Minibinder mutations against an Actinomycetes DUF4440 protein

The site on this DUF4440 domain-containing protein from Actinomycetes posed a mixed chemical problem: a binder had to cover helical alanines and leucines while accommodating the aspartates and arginines beside them. All structures and binding outcomes described here were computed, not measured.

Target sequence: MTVHEPHLRPEHTAPEGVEDPAELPEAFARAFNAGDLAAVDRLFEPGAVRVLRPGEVVVGDDRRAATASFLALGIPIRLSPRHTYVHDDLALIIGDYRIVGTTPDGKAVHHEGSATDVARRGPDGRWRYAIDNPPGVDRA

Starting 63-residue minibinder: MSEEEERMEVIEEILERLKERLSEEEIEKVKNNDPFMRLLYEYGFGNPDRVVELVVEVFKMRR

Structure prediction before any mutation:
């Protein structure tokens, strides 16, 4: 008697990082649009930096809280990648983002711009955001 | 009653609910850090249950 192991890979465990840094924007958008804070966070290094506004950065729990604020909008993000430049274990990822719509309680929201992000390949060979810079080249 | 006063009342309600889920140190971090207070201020009125769960999730992910 042969027993086939019916191990289906459960989809409830989001992958940590990506194989190709050019995939990070799409992976981010999928996790973000699912409203899944933990899945979004797993695309970031634990010590990743987020630029809140030009010249101001947050890390750790403050970074995660900033992500949670965008999730709380309840509005999908649209990402349009432009360029991914890779050298060794570093990637510069440039793309346009748009969160434009109306919250569930009727508030109009308009967030858009061009992000300049940095990803890094970890010891496991997987790429994660190290610097999340939605303001891009904006001035204060 | 102003909109600002209504938002502050919701913030206090959310903080009281969070005290049942978070440590005193975590509550002080929420109260003293702009990203958390913006989350409570901007989104607490419209969706307080979701905001409570998002804050709890932040602290839960790395414990």
């Amino acid at each position: 008697m042969t027993v086939h192991e019916p191990h289906l890979r459960p989809e409830h465990t989001a992958p940590e990082g990506v194989e190709d840094p050019a995939e990070l924007p799409e992976a981010f958008a999928r996790a973000f649009n699912a409203g899944d804070l933990a899945a979004v966070d797993r695309l970031f290094e634990p010590g990743a930096v987020r630029v809140l506004r030009p010249g101001e950065v947050v890390v750790g729990d403050d970074r995660r809280a900033a992500t949670a604020s965008f999730l709380a909008l309840g509005i999908p993000i649209r990402l349009s990648p432009r360029h991914t430049y890779v050298h060794d274990d570093l990637a510069l990822i440039i793309g346009d983002y748009r969160i434009v719509g109306t919250t569930p309680d009727g508030k109009a929201v308009h967030h858009e711009g061009s992000a300049t992000d940095v990803a890094r390949r970890g010891p496991d060979g997987r790429w994660r955001y190290a610097i999340d810079n939605p303001p891009g080249v904006d001035r204060a | 009653m102003s909109e600002e006063e209504e938002r502050m009342e919701v913030i206090e309600e959310i903080l009281e609910r969070l005290k049942e889920r978070l440590s005193e140190e975590e509550i002080e971090k929420v109260k003293n850090n702009d990203p958390f207070m913006r989350l409570l201020y901007e989104y607490g009125f419209g969706n307080p249950d979701r905001v409570v769960e998002l804050v709890v999730e932040v602290f839960k992910m790395r414990r």

The starting binder, which served as the first lead, met the target mainly through helices 3 and 4. Each design was made from the current lead and compared with it.

1. Binding-wise, the E57F variant was predicted to be impaired. In binder helix 4, E57 had rested against target L37, whereas the phenylalanine variant could not be placed reliably. An aromatic ring might seem a natural partner for leucine, and the contacts did not explain the loss.

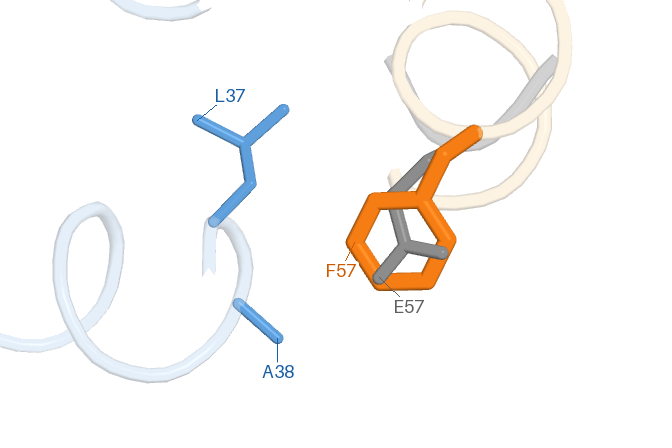
E57F near target L37 and A38, with the old side chain gray, the new one orange and target residues blue. Here and below, any dashes link polar atoms that lie close in one sampled model; a bond that most other predictions lack is treated as absent in the text.

2. Predicted affinity after P35V stood above that of the current lead. In binder helix 3, proline had touched only target D62; valine also reached A65 and A66, although binder N33 lost its contact with D62. The branched side chain probably covered the alanine methyl groups better. P35V was carried forward.

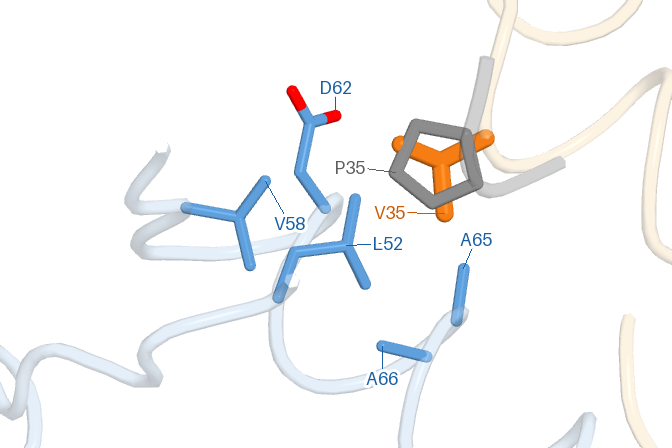
P35V with target D62, A65 and A66.

3. In silico, M61L raised affinity for the target. Both side chains lay against target L37, A38, D41 and R64 from binder helix 4, so the contacts alone gave no reason. Leucine is less flexible than methionine and may have filled the space at a lower entropic cost. M61L was kept.

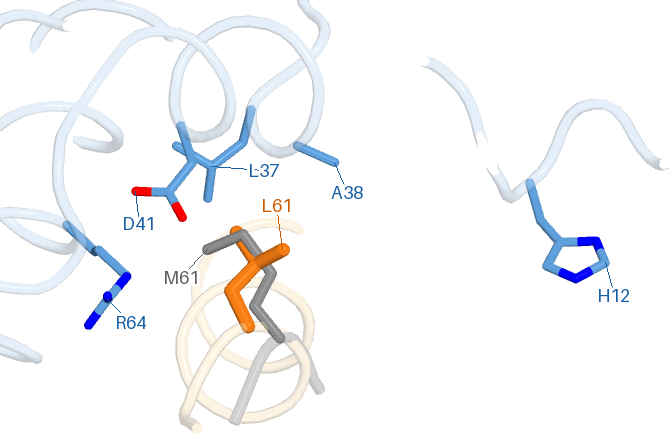
M61L among target L37, A38, D41 and R64.

4. V35P in the binder was expected to lower affinity for the target. Restoring proline gave up target A65 and A66, leaving only D62. This mirrored design 2, now with binder L61 present, and supported the value of covering those alanines. Valine stayed.

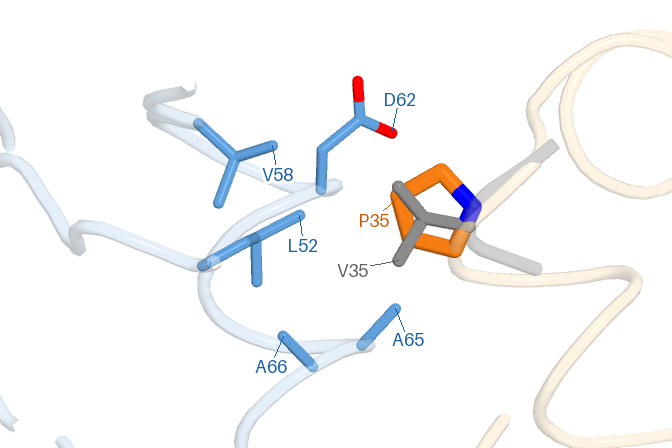
V35P beside target D62, A65 and A66.

5. Modelled binding of the V58W variant was severely impaired. Binder V58, in helix 4, had sat against target R64; with tryptophan, no dependable binding arrangement emerged. The indole was probably too large for a place where the helices approached closely.

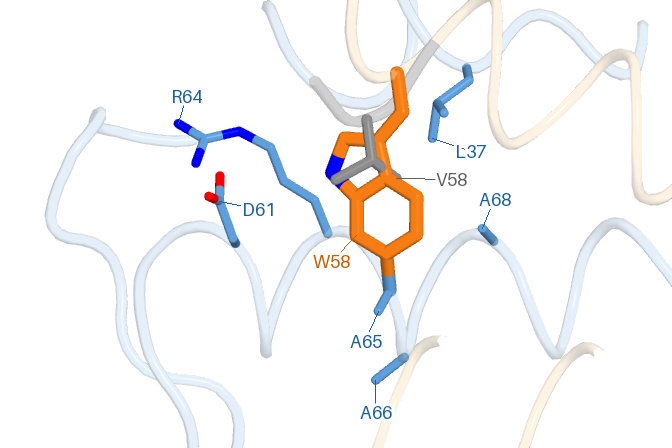
V58W with target L37, D61, R64 and A65.

6. Computed affinity after R50I stood far below that of the current lead. From binder helix 4, R50 had hydrogen-bonded to the backbone of target G35. An isoleucine side chain cannot donate that bond, and the variant's placement was uncertain, suggesting that an anchor had been removed.

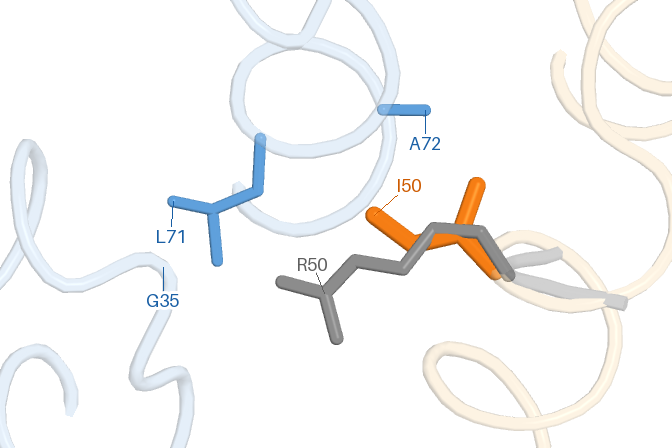
R50I laid onto the earlier design's pose, near target G35, L71 and A72.

7. In silico, N47G sharply lowered affinity. N47, in a binder loop, had only grazed target P104; the glycine variant sat differently on the target and brushed its V137. Such faint contacts did not explain the loss, though glycine may have loosened the turn between binder helices 3 and 4.

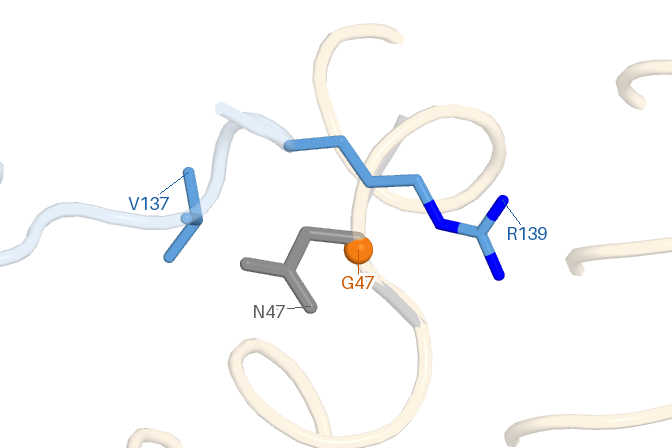
N47G near target V137 and R139, with the old binder laid onto the new pose.

8. R50Y in the binder was expected to reduce affinity greatly. No reliable complex emerged once the arginine that bonded to target G35 was replaced. Tyrosine can donate a hydrogen bond, unlike isoleucine, so arginine's reach, geometry or charge probably mattered too.

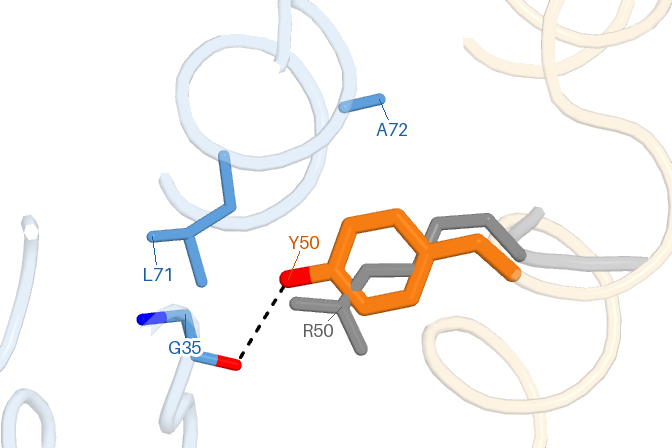
R50Y with target G35, L71 and A72.

9. Binding-wise, the L39Y variant was predicted to be badly impaired. Binder L39 had nestled against target A68 and S69 from helix 3, while the tyrosine variant had no well-defined position. These small target residues presumably let the helices come too close to admit a long, rigid phenol.

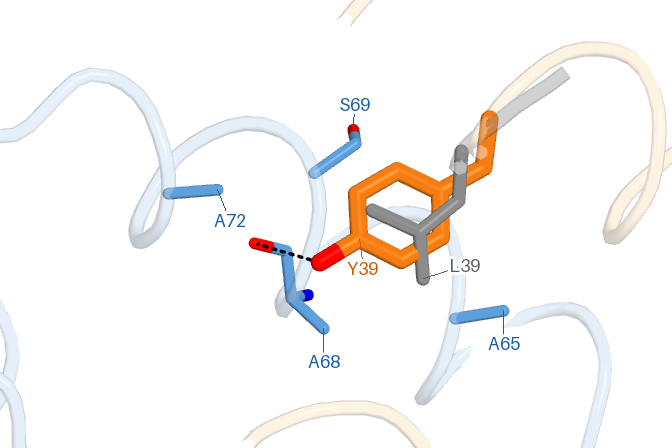
L39Y facing target A65, A68, S69 and A72.

10. Predicted affinity after K29V fell far below that of the current lead. K29, in binder helix 2, had initially paired with target D61 and by now formed a salt bridge with D62. Valine made no lasting target contact, probably being too short and nonpolar to engage either carboxylate.

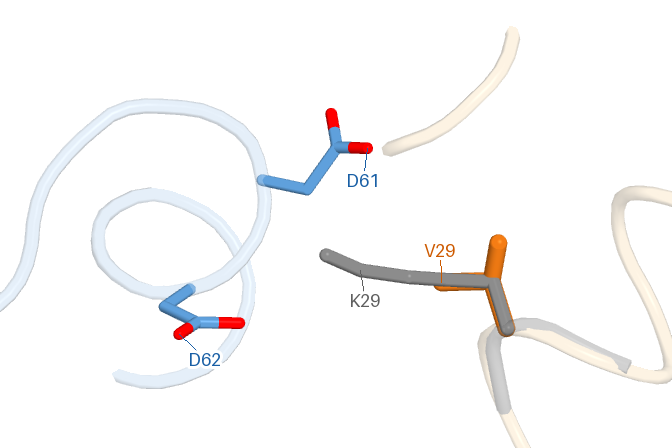
K29V near target D61 and D62.

11. In silico, K29H increased affinity. A hydrogen bond to target D62 replaced the salt bridge, and binder E57 came near the similarly charged target D36. Taken with K29V, this suggested that D62 needed a polar partner, though not necessarily a salt bridge. Why histidine surpassed lysine was unclear. K29H joined the lead.

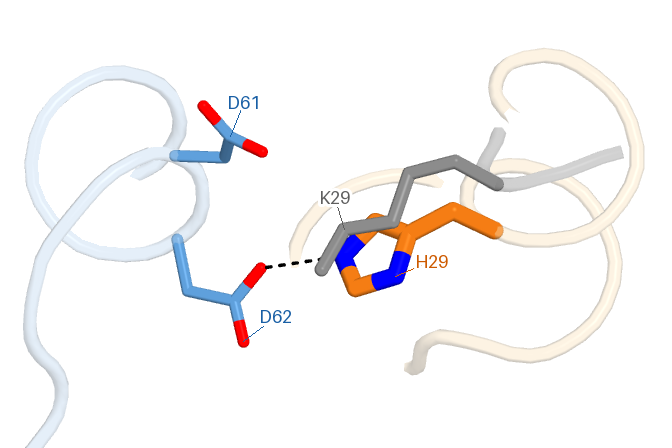
K29H beside target D61 and D62.

12. L61I in the binder was expected to lower affinity. Isoleucine kept leucine's contacts with target L37, A38 and R64 and added D41, which leucine no longer touched. Binder E57 lost its proximity to target D36, but binder L54 also lost its packing against target L37. Branching nearer the backbone may have disturbed the seating of helix 4.

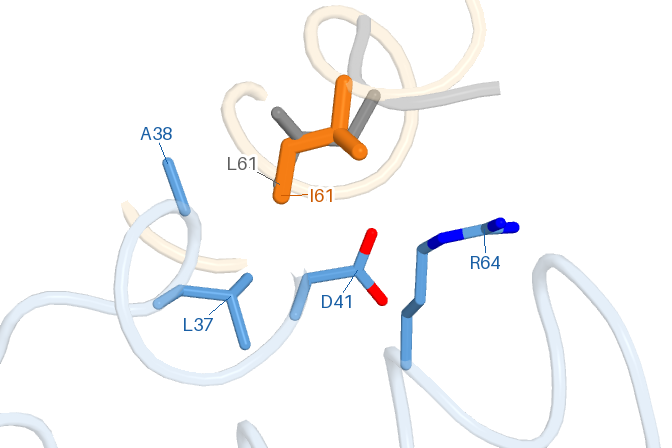
L61I among target L37, A38, D41 and R64.

13. Modelled binding of the Y43N+G46A variant was improved. In binder helix 3, Y43 had covered target S69, A72 and L73, whereas asparagine retained only A72. Binder G46 had scarcely reached target D105, and alanine now pressed against it. The added methyl might have helped packing or steadied the helix, and losing the ring might have eased crowding, but neither mutation was tested alone. Both were carried forward.

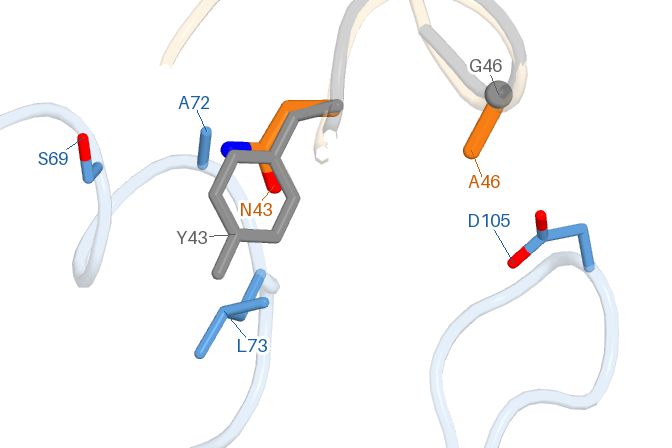
Y43N+G46A with target S69, A72, L73 and D105.

14. Computed affinity after V35A stood below that of the current lead. Valine had covered target A65 and A66; alanine touched only D62. Binder N33 gained packing against target D62, and binder E42 a salt bridge with target K107. Meanwhile, hydrogen bonds from binder V58 to target R64 and from binder R63 to target D41 disappeared, as did a like-charge approach of binder R62 to target R64. As with proline, uncovering the alanines was a plausible cost.

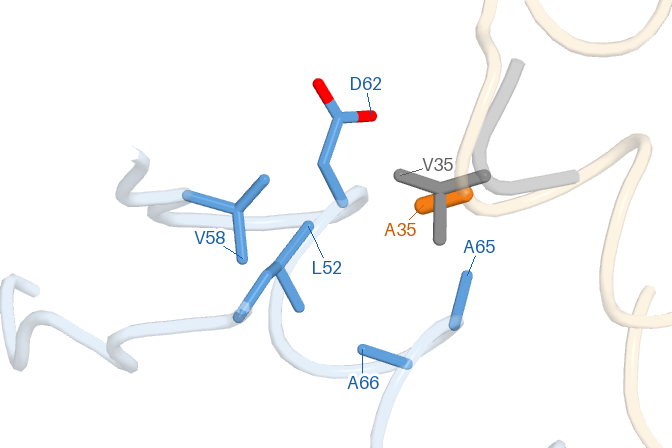
V35A near target D62, A65 and A66.

15. In silico, V58Y lowered affinity steeply. Binder V58 had fitted against target D61 and R64, with a backbone hydrogen bond to R64. The tyrosine variant, like the tryptophan one, could not be positioned with confidence, again suggesting too little room for a ring.

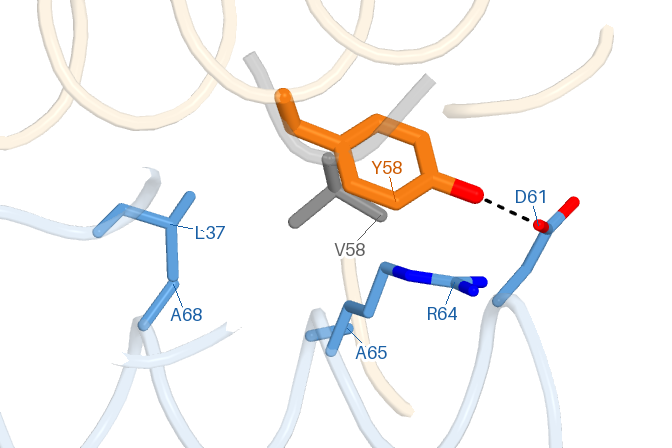
V58Y with target L37, D61, R64 and A65.

16. L61D in the binder was expected to weaken affinity. Leucine's packing against target L37, A38 and R64 gave way to glancing contact with A38 and D41, and binder R62 stopped packing against target D61. Aspartate probably offered too little nonpolar surface while bringing negative charge near target D41. Leucine was retained.

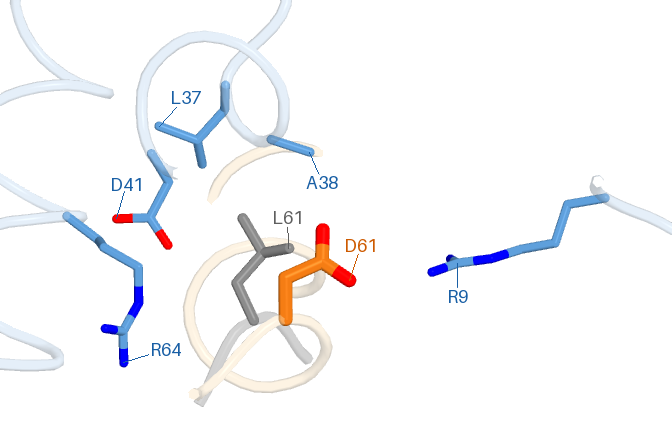
L61D among target L37, A38, D41 and R64.

The best overall was design 13, carrying K29H+P35V+Y43N+G46A+M61L. Its predicted binding was far better than that of the starting binder, and its interface was modelled with confidence.

Final sequence: MSEEEERMEVIEEILERLKERLSEEEIEHVKNNDVFMRLLYENGFANPDRVVELVVEVFKLRR

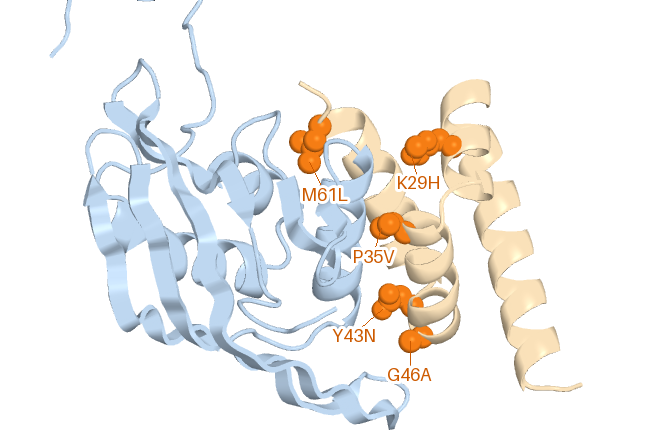
The whole final complex, with the target pale blue, the binder pale orange and side chains that differ from the start as orange spheres.

The predictions favored medium-sized aliphatic side chains against the target's helices: binder V35 on target A65 and A66, binder L39 on A68 and S69, binder V58 on D61 and R64, and binder L61 on L37, A38 and R64. Binder F36 and L54 added packing, and the binder's terminal R62 and R63 formed salt bridges with target carboxylates, but these positions were never varied. Around that core, the predictions favored binder R50 bonded to the backbone of target G35, binder H29 bonded to target D62, and binder N43 and A46 as a pair.

On the binder, the predictions disfavored the aromatic rings tried at 39, 50, 57 and 58, aliphatic replacements at 29 and 50, proline or alanine at 35, isoleucine or aspartate at 61, and glycine at 47. Overall, they favored a snug nonpolar face, without excess bulk, held by hydrogen-bonding side chains at its edges.